# Fitting an antibody Fv to peptidyl-prolyl cis-trans isomerase C

The binder covers a patch of peptidyl-prolyl cis-trans isomerase C where a helical stretch lies beside loops. The surface is rich in acidic and basic side chains, with a few hydrophobic ones among them.

Target sequence: MVPMLLGWHGDDSMAIRRAHASHILLRQKSDAVRILSEIQEAKKPLKVFEKAAKKHSKCPSGQRGGDLGWFHERQMAREFSAACFEQPLKEVDRFVKTEFGYHLIWVHERDE

Starting Fv: VH: EVQLVESGGGLVKPGGSLKLSCTASGFTFSNKRMSWVRQTPEKRLEWVAFIRKDGKSKYYPDTVKGRFTISRDNAENTLYLQMSSLKSEDTAIYYCARLDNTHFAYWGLGTTLTVSS VL: DIQMTQSPSSLSASLGGRVTITCKASQDLDEFLAWYQHKPGKGPRLLIHYIDVLLPGIPSRFSGSGSGRDYSFSISNLEPEDVATYYCLQSYRLYSFGAGTKLELK

Predicted complex (target, then binder):
Amino acid sequence: MVPMLLGWHGDDSMAIRRAHASHILLRQKSDAVRILSEIQEAKKPLKVFEKAAKKHSKCPSGQRGGDLGWFHERQMAREFSAACFEQPLKEVDRFVKTEFGYHLIWVHERDE
Amino acid sequence: EVQLVESGGGLVKPGGSLKLSCTASGFTFSNKRMSWVRQTPEKRLEWVAFIRKDGKSKYYPDTVKGRFTISRDNAENTLYLQMSSLKSEDTAIYYCARLDNTHFAYWGLGTTLTVSS
Amino acid sequence: DIQMTQSPSSLSASLGGRVTITCKASQDLDEFLAWYQHKPGKGPRLLIHYIDVLLPGIPSRFSGSGSGRDYSFSISNLEPEDVATYYCLQSYRLYSFGAGTKLELK
């Protein structure tokens, strides 16, 4: 459970997209930039991502390699959800800033 | 060391076509997003195309959309820009660029396109 | 599209001095602003990304700052090799450059 990422819970009657994603939550921009580079340069980027999540993430999900499980687009902060449905699968292009800090996001799958 | 070498520039009449190439070395080309950026005679820098690692996701500004096509051959470590329906305002030095993080981190020396009657 | 207004268009300053260049964006860029140096006959060089993070090997006399829509780039202790044109770039939504600032030494 990752309540710090829960956002708006508005109109439940609308058709809602879902994603399975992992993330790393960081407080310092310098950490986000450094770790993003490490993931982008890795031969096995998911392994490096999961290791970095366990070592550095400020979210409880870090203990699970950053795994948030499945969520629908309205369950997370707006910026986080937008990134989950805009970025490519299994790739980290950029950090995403929210009120919680800096996120590196790995989208495993989407159900749209 | 990262190297990006552009080629294929030249003089073309308006309405014409030209294909630029960029040969990459010193890194795993298939693992990097790539871009074309141009410098106009007025010394403006303008982004003109972006392509993701798998060669399928491509993005363009409205000024070139429908006229320019970016592509890549990951087996040959080569990035391409196919340009058609060329206009005088396409006259520029065209740079190949590699993205690291979210920014154009490595650039070639450029190849010059002149579109003139 | 995000428009970048860069000023001034040109600067002249003395060796050892300090200059500041500004970029104003048409909308908030969050952290997605970079600064480039460009010399004739060469490709542009990335100096700073994410507003204020220097790339490896870039001297600390280069600095960046700003937030929201307003961003600044400074060079202190100007050296002869700093003669170049400087550009800001937003990467928040696709890519747009400022018009450039030509720096000359007196």

The structures and outcomes here are all computed, with binding judged from predicted complexes rather than measured. H: and L: mark the binder's heavy and light chains, and residues without a prefix belong to the target. Numbering runs sequentially along each chain instead of following an antibody scheme. Each design is built on, and compared with, the best so far, called the working design.

## H: N to I at position 101; L: D to N at position 30 and E to Y at position 31

Problem: Will these mutations in CDR-H3 and CDR-L1 let the binder engage the target more strongly?

Solution: No, predicted binding is far weaker. Originally, H:N101 rests against L36 and hydrogen-bonds to S37 and Q40, L:E31 forms salt bridges with K29 and K97, and L:D30 grazes K97. The variant cannot be placed reliably. Losing these polar groups may be the cause, but no single mutation can be blamed.

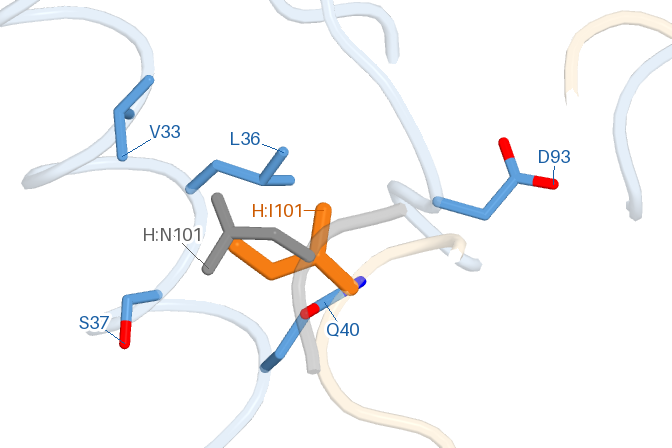
H: N to I at position 101 near V33, L36, S37 and Q40, with the old side chain gray, the new one orange and the target's residues blue. Each close-up shows one of several predicted models, with close polar atoms joined by dashes; some don't hold up in repeat predictions, and the text doesn't count them.

## H: R to E at position 52

Problem: How does this CDR-H2 charge reversal compare with the working design?

Solution: It probably underperforms. H:R52 lies against P88 and forms salt bridges with E91 and D93. Glutamate makes no lasting contact, and the bridge from H:R33 to D93 also disappears. This acidic loop likely prefers a positive partner.

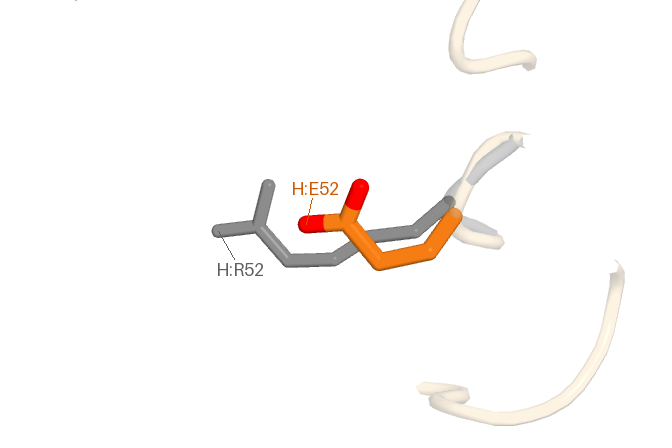
H: R to E at position 52, with the old binder laid onto the new pose and no target residue close enough to draw.

## H: R to G at position 33

Problem: Does this CDR-H1 variant gain or lose affinity?

Solution: It loses predicted affinity. H:R33 both packs against D93 and pairs with its charge. Glycine has no side chain to do either, which probably explains the loss.

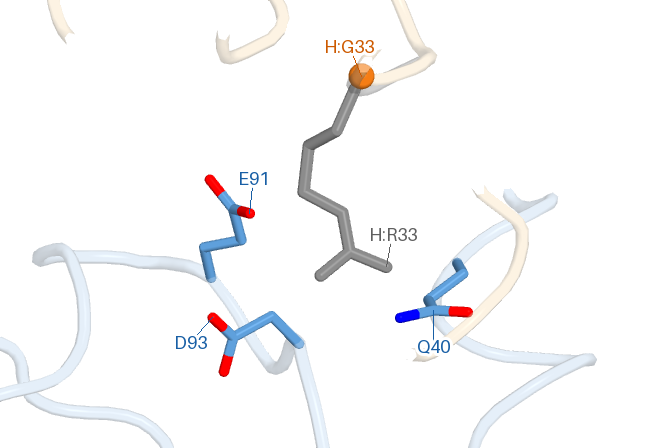
H: R to G at position 33, with Q40, E91 and D93.

## L: E to R at position 31

Problem: Would you expect this CDR-L1 mutation to loosen the binder's hold?

Solution: Yes, the modelled hold loosens sharply. L:E31 touches F95 and bridges K29 and K97, whereas the arginine variant has no trustworthy pose. A positive charge facing two lysines is probably repelled.

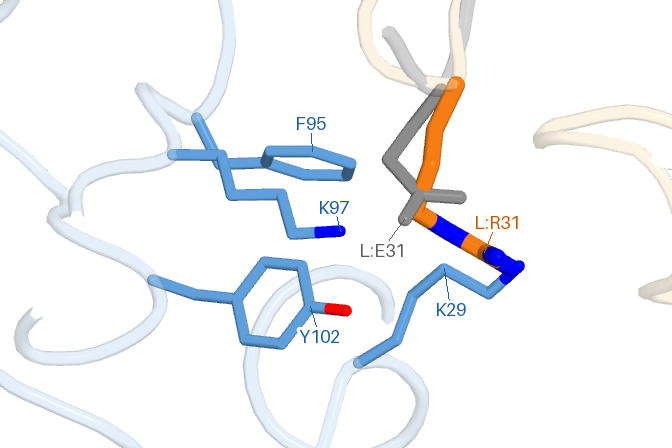
L: E to R at position 31, laid onto the earlier design's pose, with K29, F95 and K97.

## H: N to V at position 101

Problem: Will valine in CDR-H3 let the binder engage more strongly?

Solution: No, the predicted engagement is much weaker, and the binding pose becomes uncertain. Valine's side chain cannot replace asparagine's hydrogen bond to S37, which suggests that hydrophobic contact with L36 is not enough.

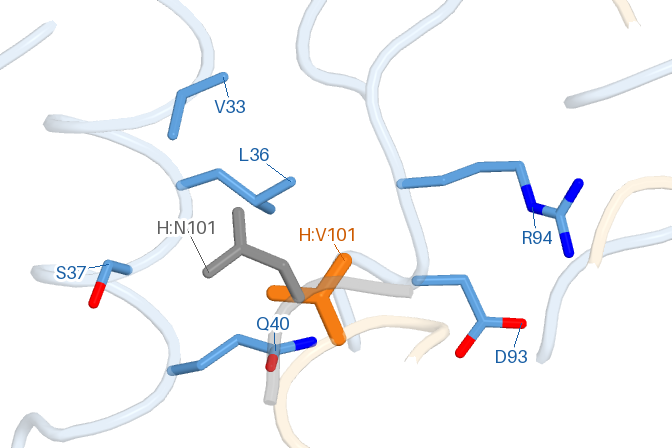
H: N to V at position 101, with V33, L36, S37 and Q40.

## L: I to M at position 51

Problem: How does this CDR-L2 mutation measure up against the working design?

Solution: It probably underperforms by a wide margin. L:I51 only brushes K29, yet methionine leaves the complex without a dependable pose. The contacts do not explain this, though branched isoleucine may help shape the loop.

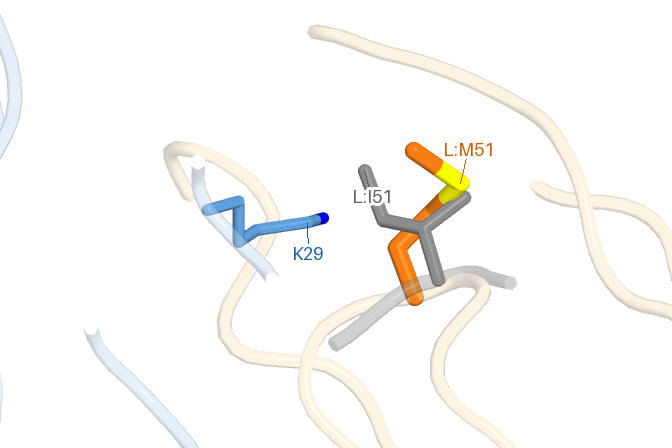
L: I to M at position 51, beside K29.

## L: Y to F at position 50

Problem: Is affinity gained or lost with phenylalanine in CDR-L2?

Solution: Predicted affinity falls. L:Y50 packs against K29, V33 and F95 and has a backbone hydrogen bond with K29. Phenylalanine keeps everything except the K29 packing, so the hydroxyl may help seat the ring.

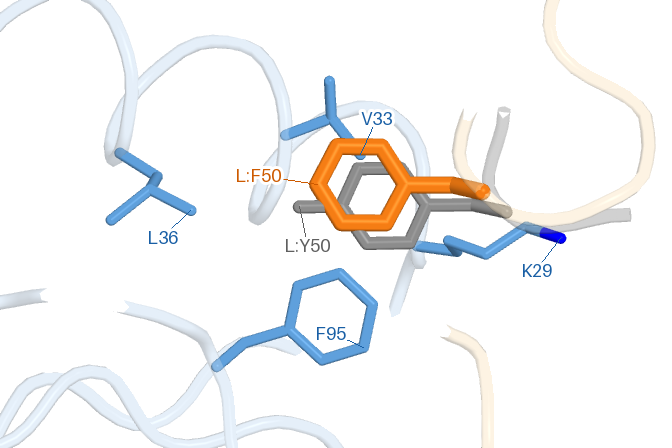
L: Y to F at position 50, with K29, V33, L36 and F95.

## L: Y to W at position 92

Problem: Should this CDR-L3 mutation loosen the binder's hold?

Solution: Yes, it is predicted to loosen. Tryptophan keeps tyrosine's backbone hydrogen bond with R94 and adds packing against that residue, so the contacts alone do not account for the decline.

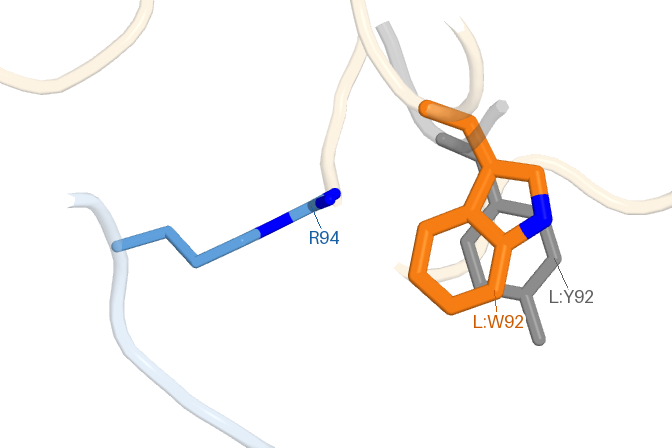
L: Y to W at position 92, beside R94.

## L: F to L at position 32

Problem: Will leucine in CDR-L1 let the binder engage more strongly?

Solution: Yes, predicted binding is stronger. Phenylalanine touches R94 and F95, while leucine touches only R94. Elsewhere, L:V53 meets K29 and H:K53 eases away from E91. The smaller side chain may let the loops settle better. This becomes the working design.

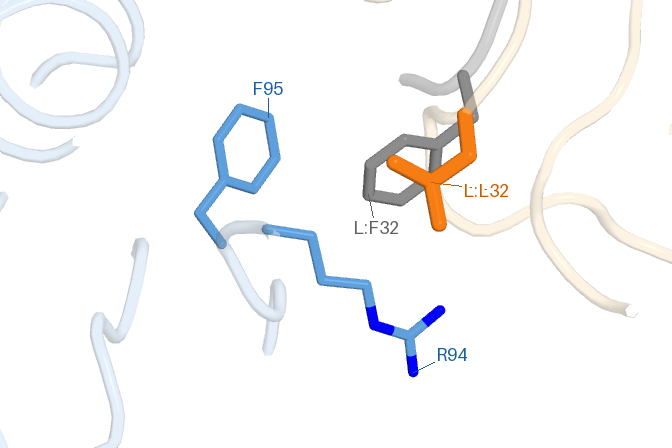
L: F to L at position 32, with R94 and F95.

## H: K to Y at position 32; L: Y to H at position 50 and Y to W at position 92

Problem: How does this combination across CDR-H1, CDR-L2 and CDR-L3 compare with the working design?

Solution: It probably does far worse. H:Y32 trades lysine's salt bridge with E41 for a hydrogen bond and packing. L:H50 loses contact with V33, and L:W92 packs against V96 in place of R94. The tryptophan was unfavorable on its own earlier, but its share here is unknown.

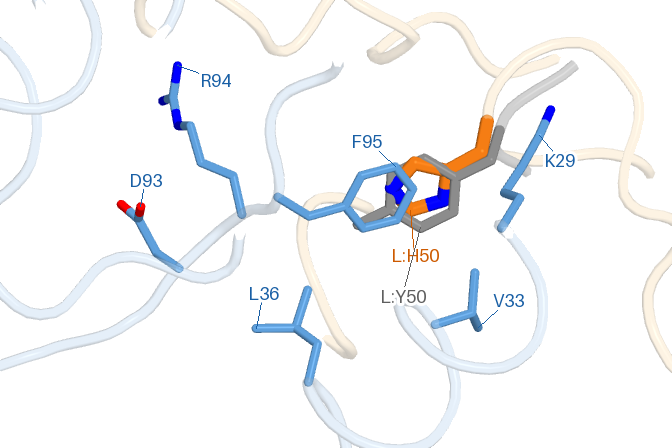
L: Y to H at position 50, with K29, V33, L36 and F95.

## H: K to P at position 53 and N to H at position 101; L: E to D at position 31

Problem: Does this variant of CDR-H2, CDR-H3 and CDR-L1 gain or lose affinity?

Solution: It gains predicted affinity. H:H101 keeps asparagine's contacts with L36, S37 and Q40 and also reaches V33. L:D31 retains the bridges to K29 and K97, while H:P53 gives up only a faint contact with E91. Nearby, H:R98 now pairs with E41.

Histidine's mix of ring surface and hydrogen bonding plausibly suits the helix, but the credit belongs to the set. All three mutations enter the working design.

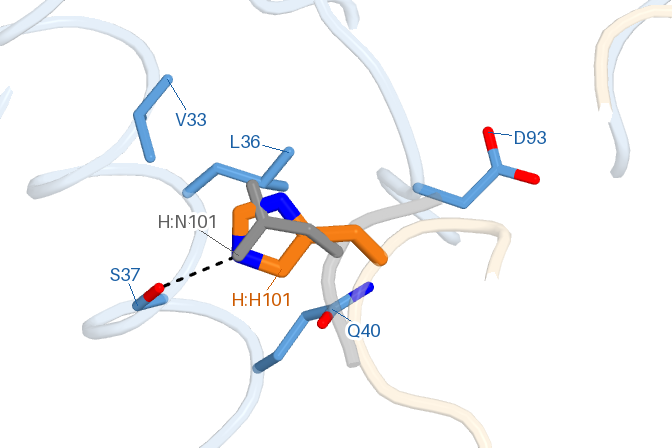
H: N to H at position 101, with V33, L36, S37 and Q40.

## H: S to D at position 57, D to L at position 100 and H to T at position 101

Problem: Would you expect these CDR-H2 and CDR-H3 mutations to loosen the hold?

Solution: Yes, the computed hold is far looser. H:L100 replaces an acid near E41 and packs against S37 and E41. H:T101 keeps L36 and the backbone bond with Q40, but loses V33 and the S37 hydrogen bond. Position 57 stays clear of the target either way. The weaker fit at 101 may matter, though this design cannot separate the effects.

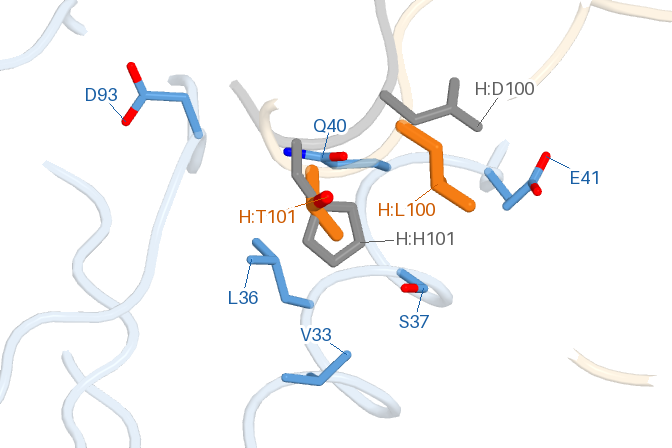
H: D to L at position 100 and H to T at position 101, with V33, L36, S37, Q40 and E41.

## L: Y to W at position 50

Problem: Will tryptophan in CDR-L2 let the binder engage more strongly?

Solution: No, predicted binding is much weaker. Tyrosine lies against V33 and F95, but with tryptophan no convincing pose emerges. The double ring may be too bulky. Together with the phenylalanine result, this suggests a site particular about both size and chemistry.

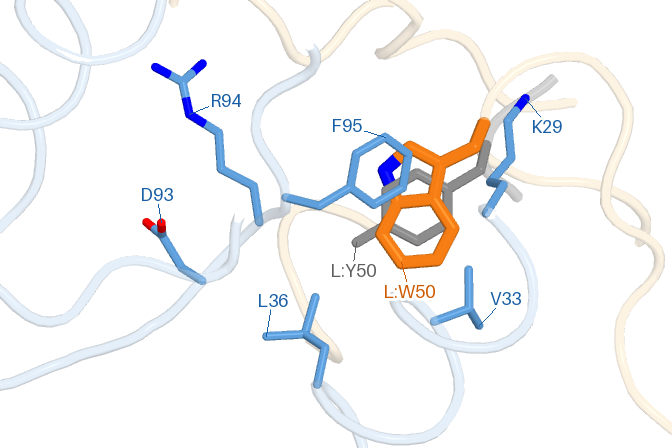
L: Y to W at position 50, with K29, V33, L36 and F95.

## H: D to L at position 100

Problem: How does this CDR-H3 mutation, on its own, compare with the working design?

Solution: It probably outperforms it by a wide margin. Aspartate sits close to E41, acid against acid, and leucine likely relieves that repulsion while packing against the glutamate. CDR-H1 also rearranges: H:K32 gives up its bridge to E41, H:T28 meets K43, and H:N31 reaches K43 and P45.

The mutation joins the working design. It also shows that the earlier loss with this leucine traces to the changes at H:57, H:101 or both.

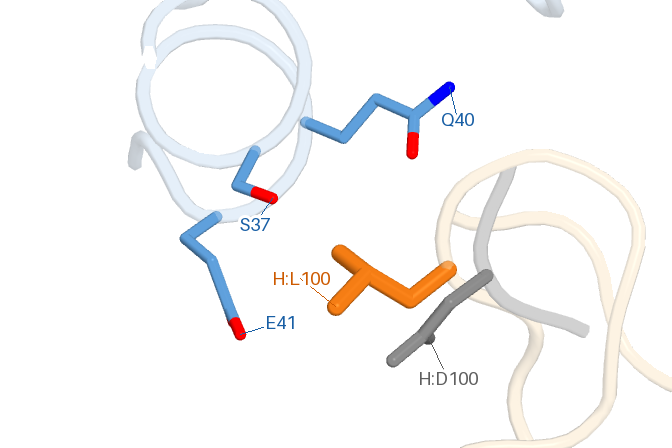
H: D to L at position 100, with S37, Q40 and E41.

## H: K to Y at position 32

Problem: Does this single CDR-H1 mutation gain or lose affinity?

Solution: It loses a great deal of predicted affinity. H:K32 now hydrogen-bonds to the backbone of A42, whereas tyrosine merely skims E41. The loop's contacts with K43 and P45 vanish too. A flexible, positive side chain seems to fit here better than a ring.

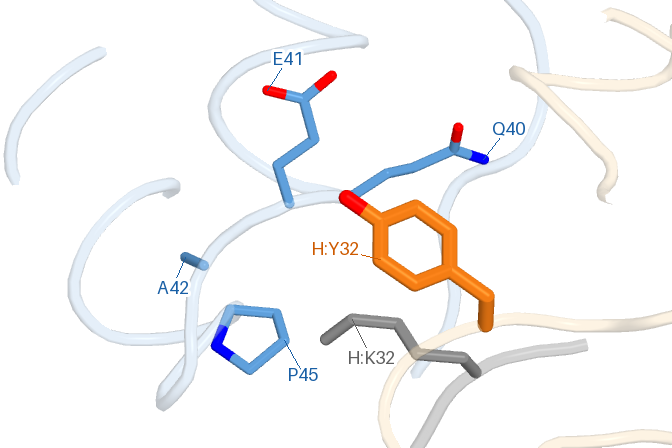
H: K to Y at position 32, with Q40, E41, A42 and P45.

## H: H to L at position 101

Problem: Should leucine at this CDR-H3 position loosen the hold?

Solution: Yes, the predicted hold is much looser. H:H101 packs against V33 and L36 and hydrogen-bonds with V33, S37 and Q40. Leucine, like valine, yields no reliable pose, again suggesting a need for side-chain hydrogen bonding.

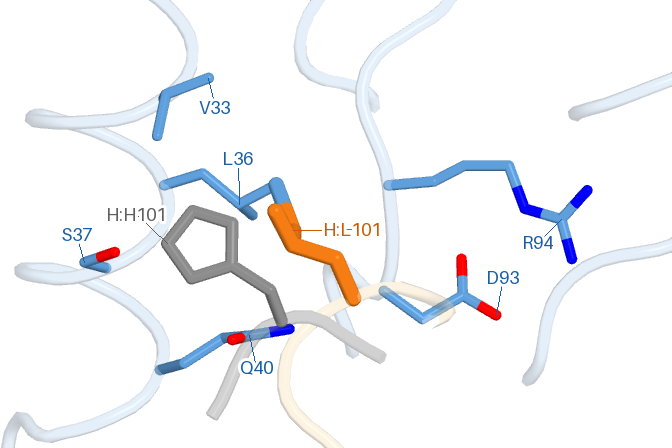
H: H to L at position 101, with V33, L36, S37 and Q40.

## H: R to Q at position 52 and Y to K at position 106; L: H to V at position 49

Problem: Will these mutations in CDR-H2, CDR-H3 and the light framework strengthen engagement?

Solution: No, modelled binding is far weaker. H:Q52 loses arginine's contacts with P88, E91 and D93, and H:K106 loses tyrosine's hydrogen bond and packing with E41. L:49 hardly reaches V33 in either form. The heavy-chain losses are the likelier causes, though neither is isolated.

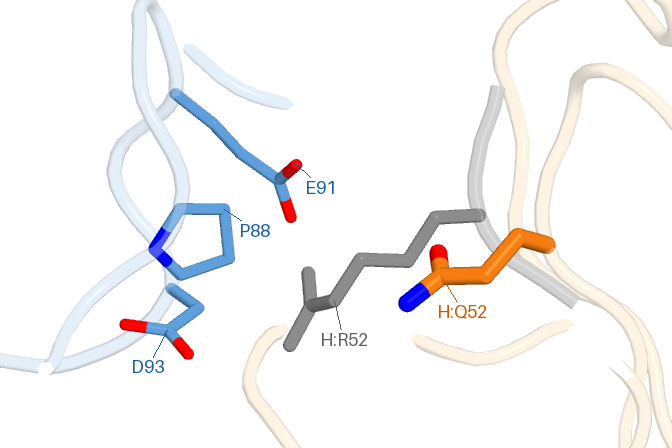
H: R to Q at position 52, with P88, E91 and D93.

## H: K to F at position 32, R to S at position 52 and R to L at position 98

Problem: How does this set, spanning the heavy-chain CDRs, compare with the working design?

Solution: It probably falls far short. H:F32 packs against Q40 and E41 but lacks the bond to A42. H:S52 no longer reaches the acidic loop, and H:L98 loses arginine's bridge to E41 and bond to the Q40 backbone. Removing three positive charges from an acidic region likely costs more than the new packing returns.

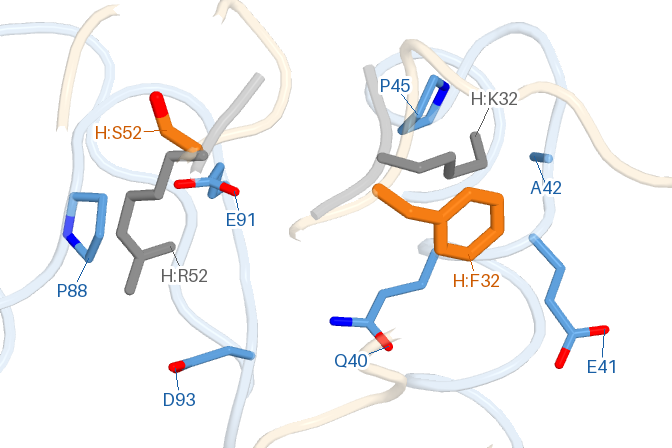
H: K to F at position 32 and R to S at position 52, with Q40, E41, A42, P88, E91 and D93.

## What this target wants from a binder

The best design has a confidently modelled interface and is predicted to bind far better than the start. Its heavy chain carries K to P at position 53, D to L at position 100 and N to H at position 101. Its light chain carries E to D at position 31 and F to L at position 32.

Final Fv: VH: EVQLVESGGGLVKPGGSLKLSCTASGFTFSNKRMSWVRQTPEKRLEWVAFIRPDGKSKYYPDTVKGRFTISRDNAENTLYLQMSSLKSEDTAIYYCARLLHTHFAYWGLGTTLTVSS VL: DIQMTQSPSSLSASLGGRVTITCKASQDLDDLLAWYQHKPGKGPRLLIHYIDVLLPGIPSRFSGSGSGRDYSFSISNLEPEDVATYYCLQSYRLYSFGAGTKLELK

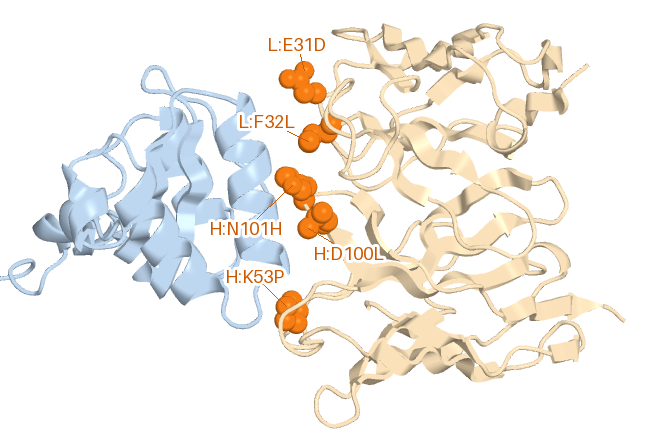
The whole final complex, with the target pale blue, the binder pale orange and side chains that differ from the start as orange spheres.

The predictions favor matched charges: arginines at H:33 and H:52 for the E91 and D93 loop, and an acid at L:31 facing K29. Beside E41 they favor leucine over aspartate at H:100, the clearest single gain. H:R98 and H:Y106 also hold E41, though both are changed only in combinations.

Along the helix, the predictions favor a side chain at H:101 that both packs and hydrogen-bonds to S37, as histidine and asparagine do. They also favor lysine at H:32 near A42, tyrosine at L:50 against V33 and F95, and leucine over phenylalanine at L:32.

The changes to avoid, by these predictions, are like charges placed face to face, removal of the interface arginines, aliphatic residues at H:101, aromatic rings at H:32, tryptophan at L:50 or L:92, and methionine at L:51.